# Tuning a nanobody against the copper chaperone CopZ

The target is the copper chaperone CopZ from Veillonella: MCKDCGCGEDNGVVTKVFTVPGMMCSNCKETVEDASLGLPGVLSAEVDLPEKTATVSFDPAKVSVETITTAIEKTGFEVASVADGVHKHSHGLMGTLKRLFK

The starting nanobody, numbered sequentially along its chain: QVQLVESGGGLVRPGGSLRLSCAASGSSIDFFRMGWYRQAPGKQRELVARINSYDFAIYADSVKGRFTISRDNAKNAVYLQMNSLKPEDTAVYYCNAPGAGDYSPDYWGQGTQVTVSS

A model of the two together, with the target as the first chain:
């Protein structure tokens, strides 16, 4: 399995890390993930409770940081910052293949 | 209850700058997400900039890099610094704070006119 966890290379996909300091429990995690995933164009959302972050991957043609921020804030949690994300789990269905034969 | 009063609008030439102020009274804005919206004649009101209680700001794409929202909690005020103004920025600018609950309407100021014209 490639380090990209079954995900292919997604050239049109952006990943951002949202710092959401008010998340304190698993219910908070689920709430923020669900709000993010409910937006058209969001491909994944993963909350790290200890770090108070939501890592969101999305299609920038369909959704923006501003829209994701608004959705998170509607749940009652404010976003304190947004940073560029790293590609930490793109194990692709096609990720390994792209290296060998493109 | 919060009352919002905008000021600082006016007529300015393209490329110029203006600073809008929003004075809040009735309640502290410390925990409020505050925003600037604008509406040109015949158009829908659109978000310009919003700043939350962590001072994290978001901007409409059309104003990014030219406008800066800020807040001064000691003065109970929010500001919009508008640089490199264009004729397309001509609108009534409104200050906004969220309502106190799910069924409460947001608080809005009366607006201040900004006109960018040769």
């Amino acid at each position: 399995m490639c380090k990209d966890c079954g995900c292919g290379e997604d050239n049109g996909v952006v990943t951002k890390v949202f710092t959401v300091p008010g998340m304190m429990c698993s219910n908070c995690k689920e709430t923020v993930e669900d709000a993010s995933l409910g937006l058209p164009g969001v491909l994944s959302a993963e909350v790290d409770l200890p770090e108070k972050t939501a890592t969101v991957s999305f299609d920038p043609a369909k959704v923006s940081v501003e829209t994701i921020t608004t959705a998170i804030e509607k749940t009652g949690f404010e976003v304190a910052s947004v940073a560029d994300g790293v590609h930490k789990h793109s194990h692709g269905l096609m990720g390994t293949l792209k290296r060998l034969f493109k | 209850q919060v009352q919002l009063v905008e000021s600082g609008g006016g007529l300015v030439r393209p490329g110029g700058s203006l600073r809008l102020s929003c004075a809040a009274s009735g309640s502290s804005i410390d925990f409020f997400r505050m925003g600037w919206y604008r509406q040109a004649p015949g158009k829908q009101r659109e978000l310009v900039a919003r700043i939350n209680s962590y001072d994290f700001a978001i901007y409409a794409d059309s104003v990014k890099g030219r406008f800066t929202i800020s807040r001064d909690n000691a003065k109970n005020a929010v500001y919009l610094q508008m640089n490199s103004l264009k004729p397309e920025d001509t609108a009534v600018y409104y200050c906004n704070a969220p309502g106190a609950g799910d069924y409460s309407p947001d608080y809005w100021g009366q607006g201040t006119q900004v006109t960018v014209s040769s």

All structures and binding effects here are computed predictions, not laboratory measurements.

## Step 1: Positions 50, 54 and 58

Q: What happens to binding when the nanobody takes on Arg50→Phe, Tyr54→Ile and Ile58→Tyr?

A: It is predicted to go down. In the starting CDR2 loop, Arg50 forms a hydrogen bond with the target's Thr70 and a salt bridge with its Glu73. Tyr54 rests against target Pro21, Glu78 and Ala80, and Ile58 against target Glu66 and Thr69. The variant has no reliable bound position. Phenylalanine cannot reproduce arginine's polar bonds, which may be part of the problem.

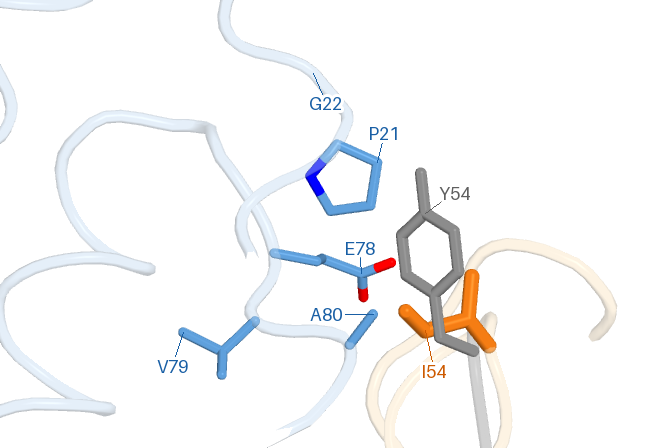
Tyr54→Ile overlaid on the earlier pose near target Pro21, Glu78 and Ala80, with the old side chain gray, the new one orange and target residues blue. In every panel, a dashed line is a polar contact in that particular model; the description keeps to bonds found in a majority of the models.

## Step 2: Positions 53, 54 and 58

Q: Are Ser53→Asp, Tyr54→Gly and Ile58→Val neutral as far as binding goes?

A: No, the set is predicted to be detrimental. Ser53 hydrogen-bonds to target Glu78 through both backbone and side chain, and aspartate would put a negative charge beside that acid. Glycine removes the Tyr54 ring, while valine shortens Ile58. No convincing complex emerges, so repulsion and lost packing are only plausible causes.

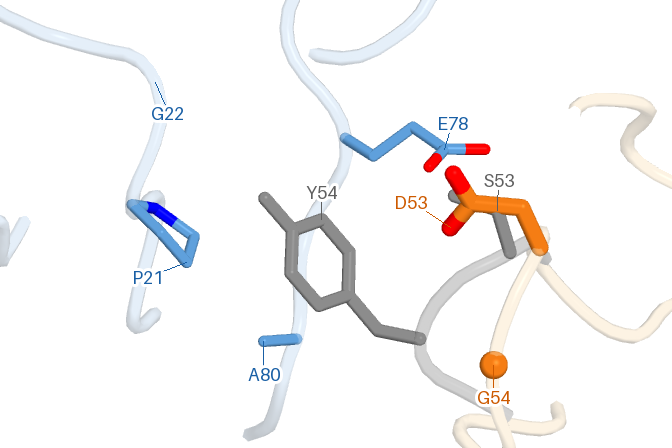
Ser53→Asp and Tyr54→Gly overlaid on the earlier pose, near target Pro21, Glu78 and Ala80.

## Step 3: Positions 33, 52 and 54

Q: In what direction, if any, would Arg33→His, Asn52→Ile and Tyr54→Phe move binding?

A: Downward, the prediction says. Arg33 in CDR1 forms a salt bridge with target Glu73, and Asn52 hydrogen-bonds to that glutamate and the backbone of target Val79. Isoleucine's side chain cannot make those bonds, and histidine is mostly uncharged. These losses may matter more than the Tyr54 hydroxyl, though the variant cannot be placed with confidence. The starting nanobody remains the working design.

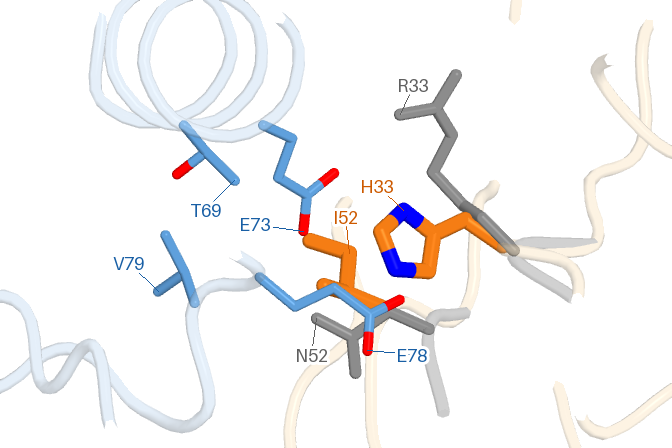
Asn52→Ile and Arg33→His overlaid on the earlier pose, near target Glu73, Glu78 and Val79.

## Step 4: Positions 33, 34 and 101

Q: With Arg33→Phe, Met34→Arg and Gly101→Ile, is binding stronger or weaker?

A: Stronger, as modelled. Position 33 gives up its salt bridge, and the new ring only grazes target Glu73 and Glu78, but the neighboring binder residue Phe32 now settles against Glu78. Positions 34 and 101 have no lasting target contact before or after. A better fit of CDR1 may outweigh the lost charge pair, though no mutation is tested alone. All three enter the working design.

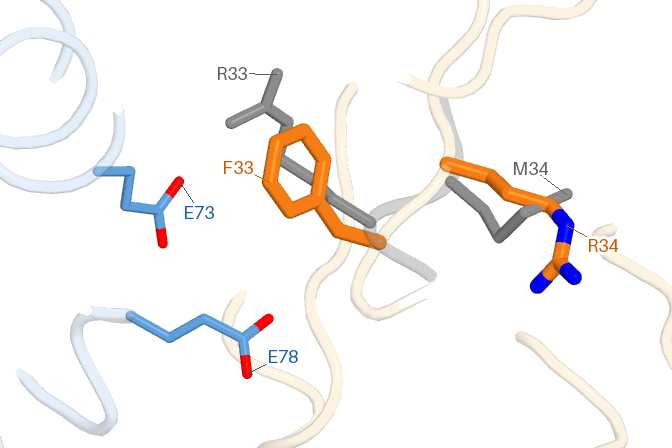
Arg33→Phe and Met34→Arg, with target Glu73 and Glu78.

## Step 5: Positions 55, 56 and 98

Q: Do Asp55→Gly, Phe56→Tyr and Pro98→Ala weaken binding?

A: No, they greatly strengthen predicted binding. Tyr56 covers the same patch as Phe56: target Thr69, Val79, Ala80, Ser81 and Val82. Positions 55 and 98 make no steady contact in either form. The new contacts appear in CDR3, where Ile101 now lies against target Glu73 and Lys74, and Asp102 against that lysine. Removing a proline and adding a glycine may let the loops settle differently. All three mutations are kept.

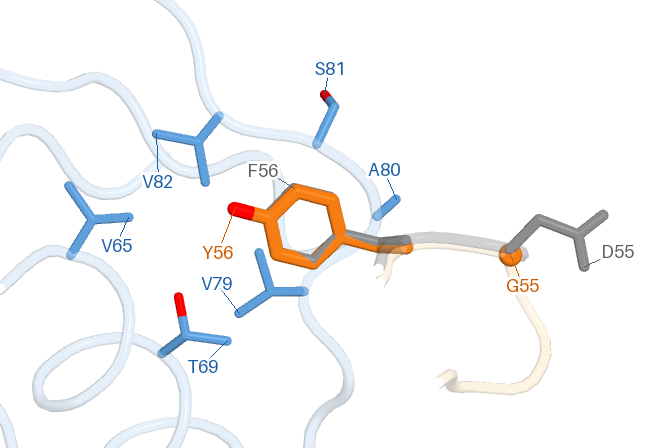
Phe56→Tyr and Asp55→Gly, with target Thr69 and Val79 through Val82.

## Step 6: Positions 56, 59 and 101

Q: What happens to binding with Tyr56→Trp, Tyr59→Leu and Ile101→Met?

A: It is expected to fall sharply. Tyr56 and Ile101 both sit against the target, whereas Tyr59 only brushes target Glu66. The variant's contacts are unknown because its placement is uncertain. Tryptophan may be too bulky for its patch, and flexible methionine may pack less well than branched isoleucine.

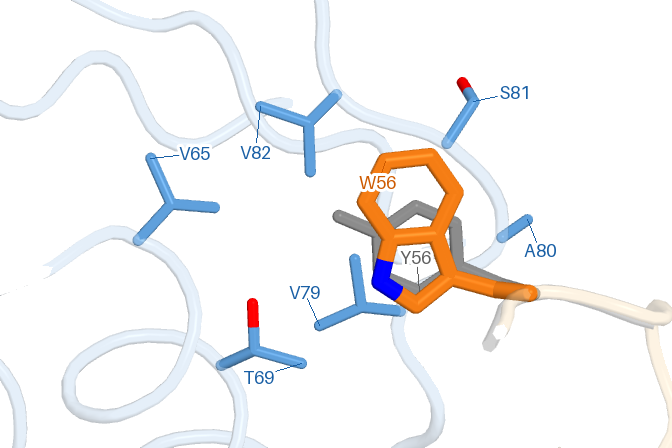
Tyr56→Trp, with target Val65, Thr69 and Val79 through Val82.

## Step 7: Positions 33, 101 and 102

Q: Is the combination of Phe33→Arg, Ile101→Gln and Asp102→Glu neutral for binding?

A: No, it is computed to be highly detrimental. Phe33 leans on target Glu73, but arginine only skims it, without regaining the original salt bridge. Gln101 and Glu102 lose CDR3's hold on target Glu73 and Lys74, and Phe32 comes off target Glu78. Despite its charges, this surface seems to suit nonpolar partners, perhaps because glutamate and lysine have carbon stems to pack against.

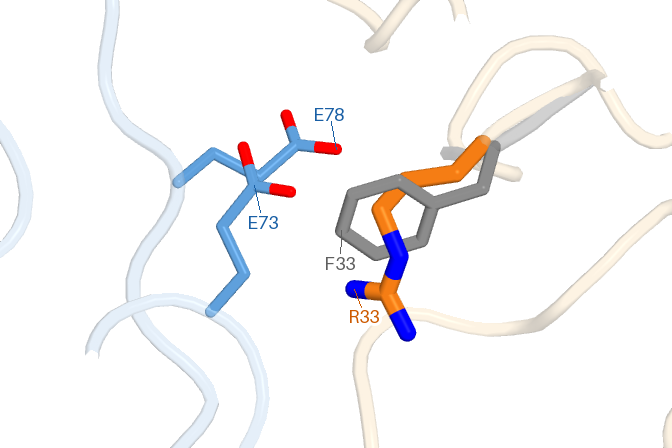
Phe33→Arg, with target Glu73 and Glu78.

## Step 8: Positions 50, 58 and 101

Q: Which way, if at all, would Arg50→Ser, Ile58→Lys and Ile101→Gln move binding?

A: Steeply downward, by prediction. Serine is probably too short to replace Arg50's bonds to target Thr70 and Glu73, and two packing isoleucines become polar. Lys58 could in principle pair with target Glu66, but there is no trustworthy complex to support that idea.

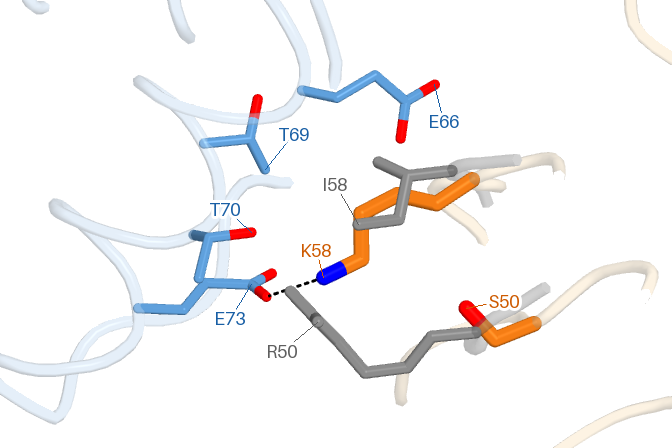
Ile58→Lys and Arg50→Ser, with target Glu66, Thr69, Thr70 and Glu73.

## Step 9: Positions 50, 54 and 101

Q: Which word fits binding after Arg50→Pro, Tyr54→Phe and Ile101→Gln: stronger or weaker?

A: Weaker, by a wide predicted margin. Proline removes the salt bridge to target Glu73 and may distort the binder's backbone. Glutamine replaces a nonpolar contact, while Phe54 keeps its ring and looks the mildest change. With no dependable pose, their shares of the loss remain unclear.

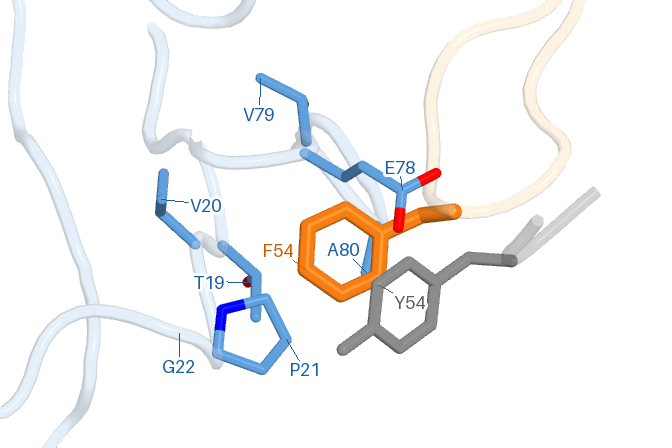
Tyr54→Phe overlaid on the earlier pose, near target Pro21, Glu78 and Ala80.

## Step 10: Positions 33, 34 and 98

Q: Do the reversions Phe33→Arg, Arg34→Met and Ala98→Pro weaken binding?

A: Yes, modelled binding drops severely, and no clear docking position remains. Of the residues replaced, only Phe33 touches the target, at Glu73. Losing that ring may be costly, but positions 34 and 98 could also matter by shaping the loops. Keeping the binder's Tyr56 and Ile101 is not enough to compensate.

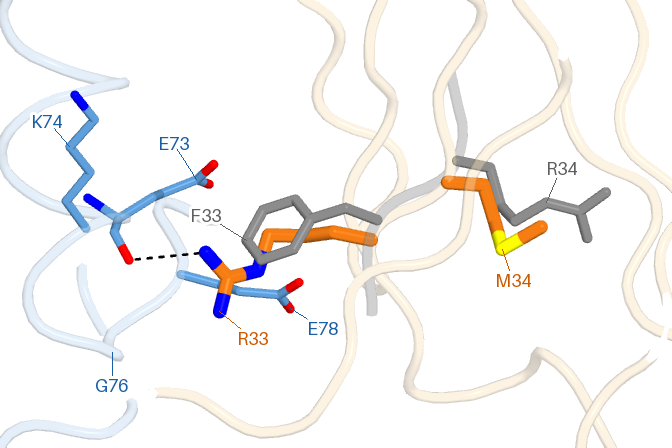
Phe33→Arg and Arg34→Met, with target Glu73, Lys74 and Glu78.

## Step 11: Positions 99, 100 and 103

Q: What becomes of binding with Gly99→Arg, Ala100→Gly and Tyr103→Ser?

A: It is predicted to go up. None of these CDR3 positions holds a steady target contact before or after. Nearby Asp102 stops packing against target Lys74, although the two form a salt bridge in the resulting design. The contacts do not clearly explain the gain, which could reflect loop shape. All three mutations join the working design.

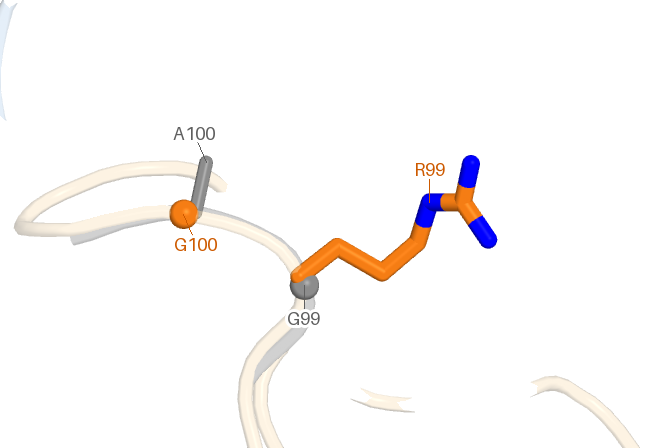
Gly99→Arg and Ala100→Gly, with no target residue close enough to draw.

## Step 12: Positions 50, 56 and 58

Q: Are Arg50→Gln, Tyr56→Ile and Ile58→Met neutral for binding?

A: No, they are expected to do serious harm. Glutamine lacks the charge to pair with target Glu73, and isoleucine probably cannot cover Tyr56's broad patch between target Thr69 and Val82. Methionine changes the shape presented to target Glu66 and Thr69. These are chemical inferences, since the variant finds no reliable seat.

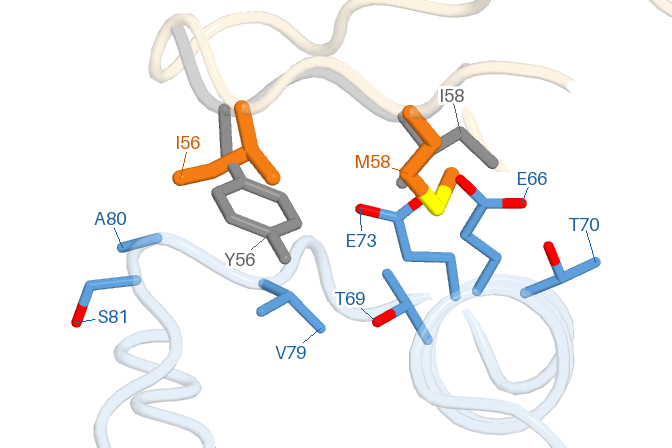
Tyr56→Ile and Ile58→Met, with target Glu66, Thr69 and Val79 through Ser81.

## Step 13: Positions 33, 99 and 100

Q: In what direction, if any, do Phe33→Arg, Arg99→Gly and Gly100→Ala shift binding?

A: Far downward, as computed. Phe33 now rests on both Glu73 and Glu78 of the target, and arginine hardly engages either. The unchanged Ile101 loses its packing, and Asp102 its salt bridge to target Lys74. Gly99 and Ala100 allow Ile101 to pack in step 5, so Phe33 may help hold CDR3 in place.

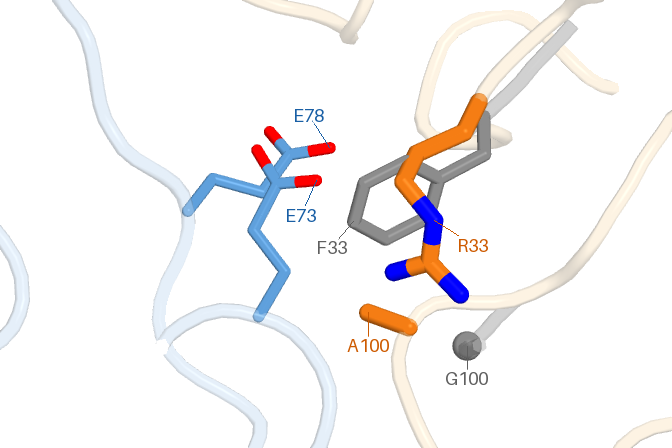
Phe33→Arg and Gly100→Ala, with target Glu73 and Glu78.

## Step 14: Positions 33, 56 and 101

Q: Is binding stronger or weaker with Phe33→Pro, Tyr56→Phe and Ile101→Ala?

A: Much weaker, according to the prediction. Pro33 makes no stable contact, Ala101 trades packing on target Glu73 and Lys74 for a faint touch on Glu78, and Asp102 loses its salt bridge. Phe56 retains all of tyrosine's partners, which points toward the smaller side chains at 33 and 101 as the likelier cause.

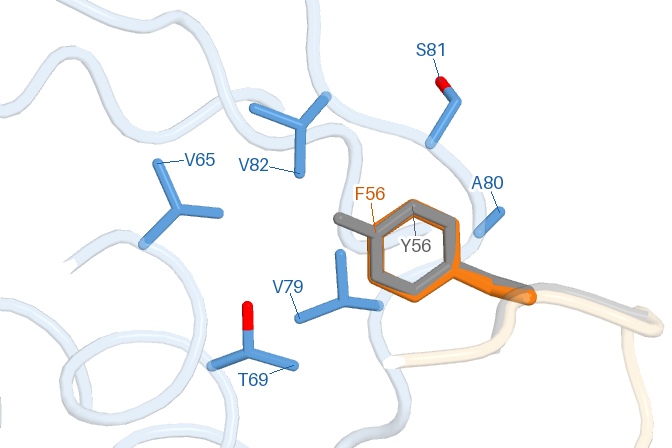
Tyr56→Phe, with target Thr69 and Val79 through Val82.

## Step 15: Positions 32, 33 and 101

Q: Do Phe32→Leu, Phe33→Trp and Ile101→Phe weaken binding?

A: Yes, the predicted loss is large. Trp33 keeps the old packing and adds a hydrogen bond to target Glu73, while Phe101 reaches target Thr70 as well as Glu73 and Lys74. However, Leu32 scarcely meets target Glu78, and Asp102's salt bridge disappears. The larger rings may gain their contacts at the expense of the surrounding fit.

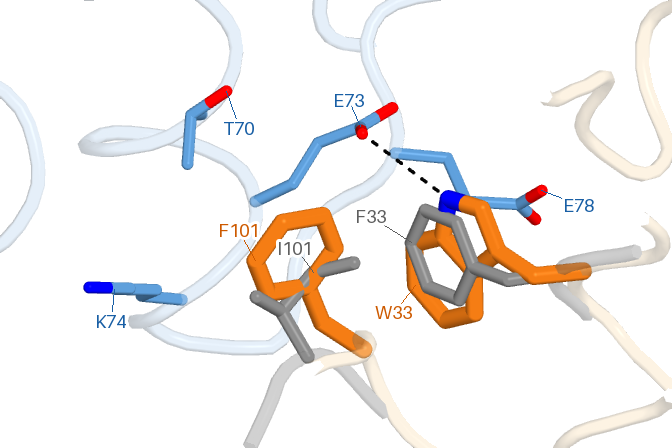
Ile101→Phe and Phe33→Trp, with target Thr70, Glu73, Lys74 and Glu78.

## Step 16: Positions 33, 101 and 104

Q: What happens to binding after Phe33→Arg, Ile101→Gly and Ser104→Glu?

A: It is computed to drop a long way. Arg33 again only grazes target Glu73 and Glu78, and Gly101 just brushes target Lys74 and Gly76. Position 104 has no steady contact either way. Asp102 gains packing against target Lys74, apparently too little to replace that of Phe33 and Ile101.

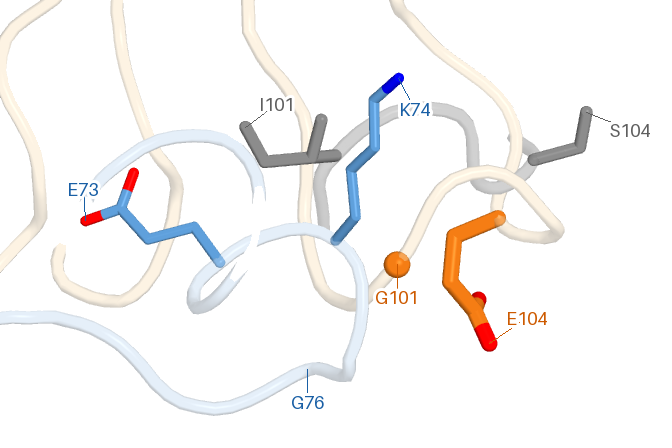
Ile101→Gly and Ser104→Glu, with the old binder overlaid on the new pose and target Glu73, Lys74 and Gly76 drawn.

## Step 17: Positions 33, 53 and 59

Q: Are Phe33→Ile, Ser53→Asn and Tyr59→Asp neutral as far as binding goes?

A: No, they are predicted to be very damaging. Isoleucine lacks Phe33's flat face, asparagine may not fit Ser53's hydrogen bonds to target Glu78, and Asp59 could be repelled by target Glu66. The pose is too uncertain to choose among these explanations.

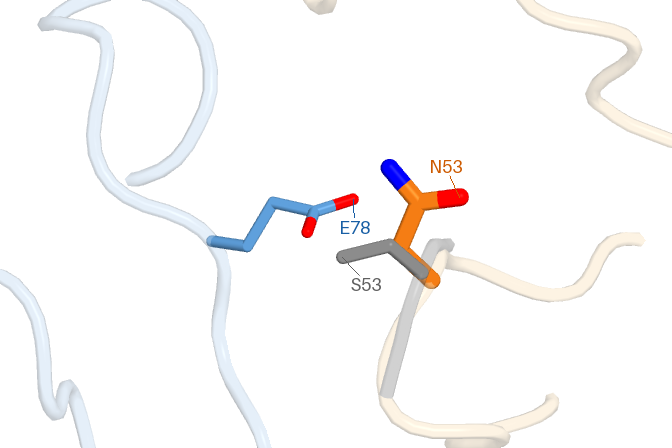
Ser53→Asn, with target Glu78.

## The resulting design

The best design is the working design from step 11, which combines the mutations of steps 4, 5 and 11. Its interface is modelled with confidence, and its predicted binding is far better than the starting nanobody's.

Its sequence: QVQLVESGGGLVRPGGSLRLSCAASGSSIDFFFRGWYRQAPGKQRELVARINSYGYAIYADSVKGRFTISRDNAKNAVYLQMNSLKPEDTAVYYCNAARGIDSSPDYWGQGTQVTVSS

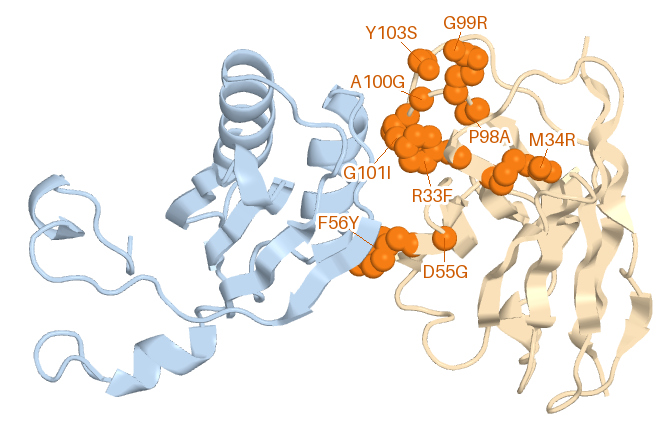
The final complex, with the target pale blue, the binder pale orange and side chains that differ from the start as orange spheres.

## What CopZ wants from a binder

The predictions favor a CDR2 with well-placed polar groups: Arg50 for target Thr70 and Glu73, Asn52 for target Glu73 and the Val79 backbone, and Ser53 for target Glu78. Around them go packing side chains, with Tyr54 on target Pro21 and Ala80, Tyr56 spanning the target's helix at Thr69 and its strand from Ala80 to Val82, and Ile58 on target Glu66 and Thr69. Framework Lys64 pairs with target Glu66, while the binder's like-charged Asp61 nearby remains untested.

They also favor nonpolar side chains against the target's charged residues: Phe32 and Phe33 at the Glu73 and Glu78 patch, and Ile101 at Glu73 and Lys74. The binder's Asp102 supplies the opposite charge for that lysine. Loop residues outside the interface may help too, since every improvement changes some.

Variants fare worse when they replace Arg50, remove the ring at 54 or 56, add acids near target glutamates, or swap Phe33 and Ile101 for smaller, bulkier or more polar residues. Because the mutations always come in groups, these are patterns to avoid rather than isolated effects of single residues.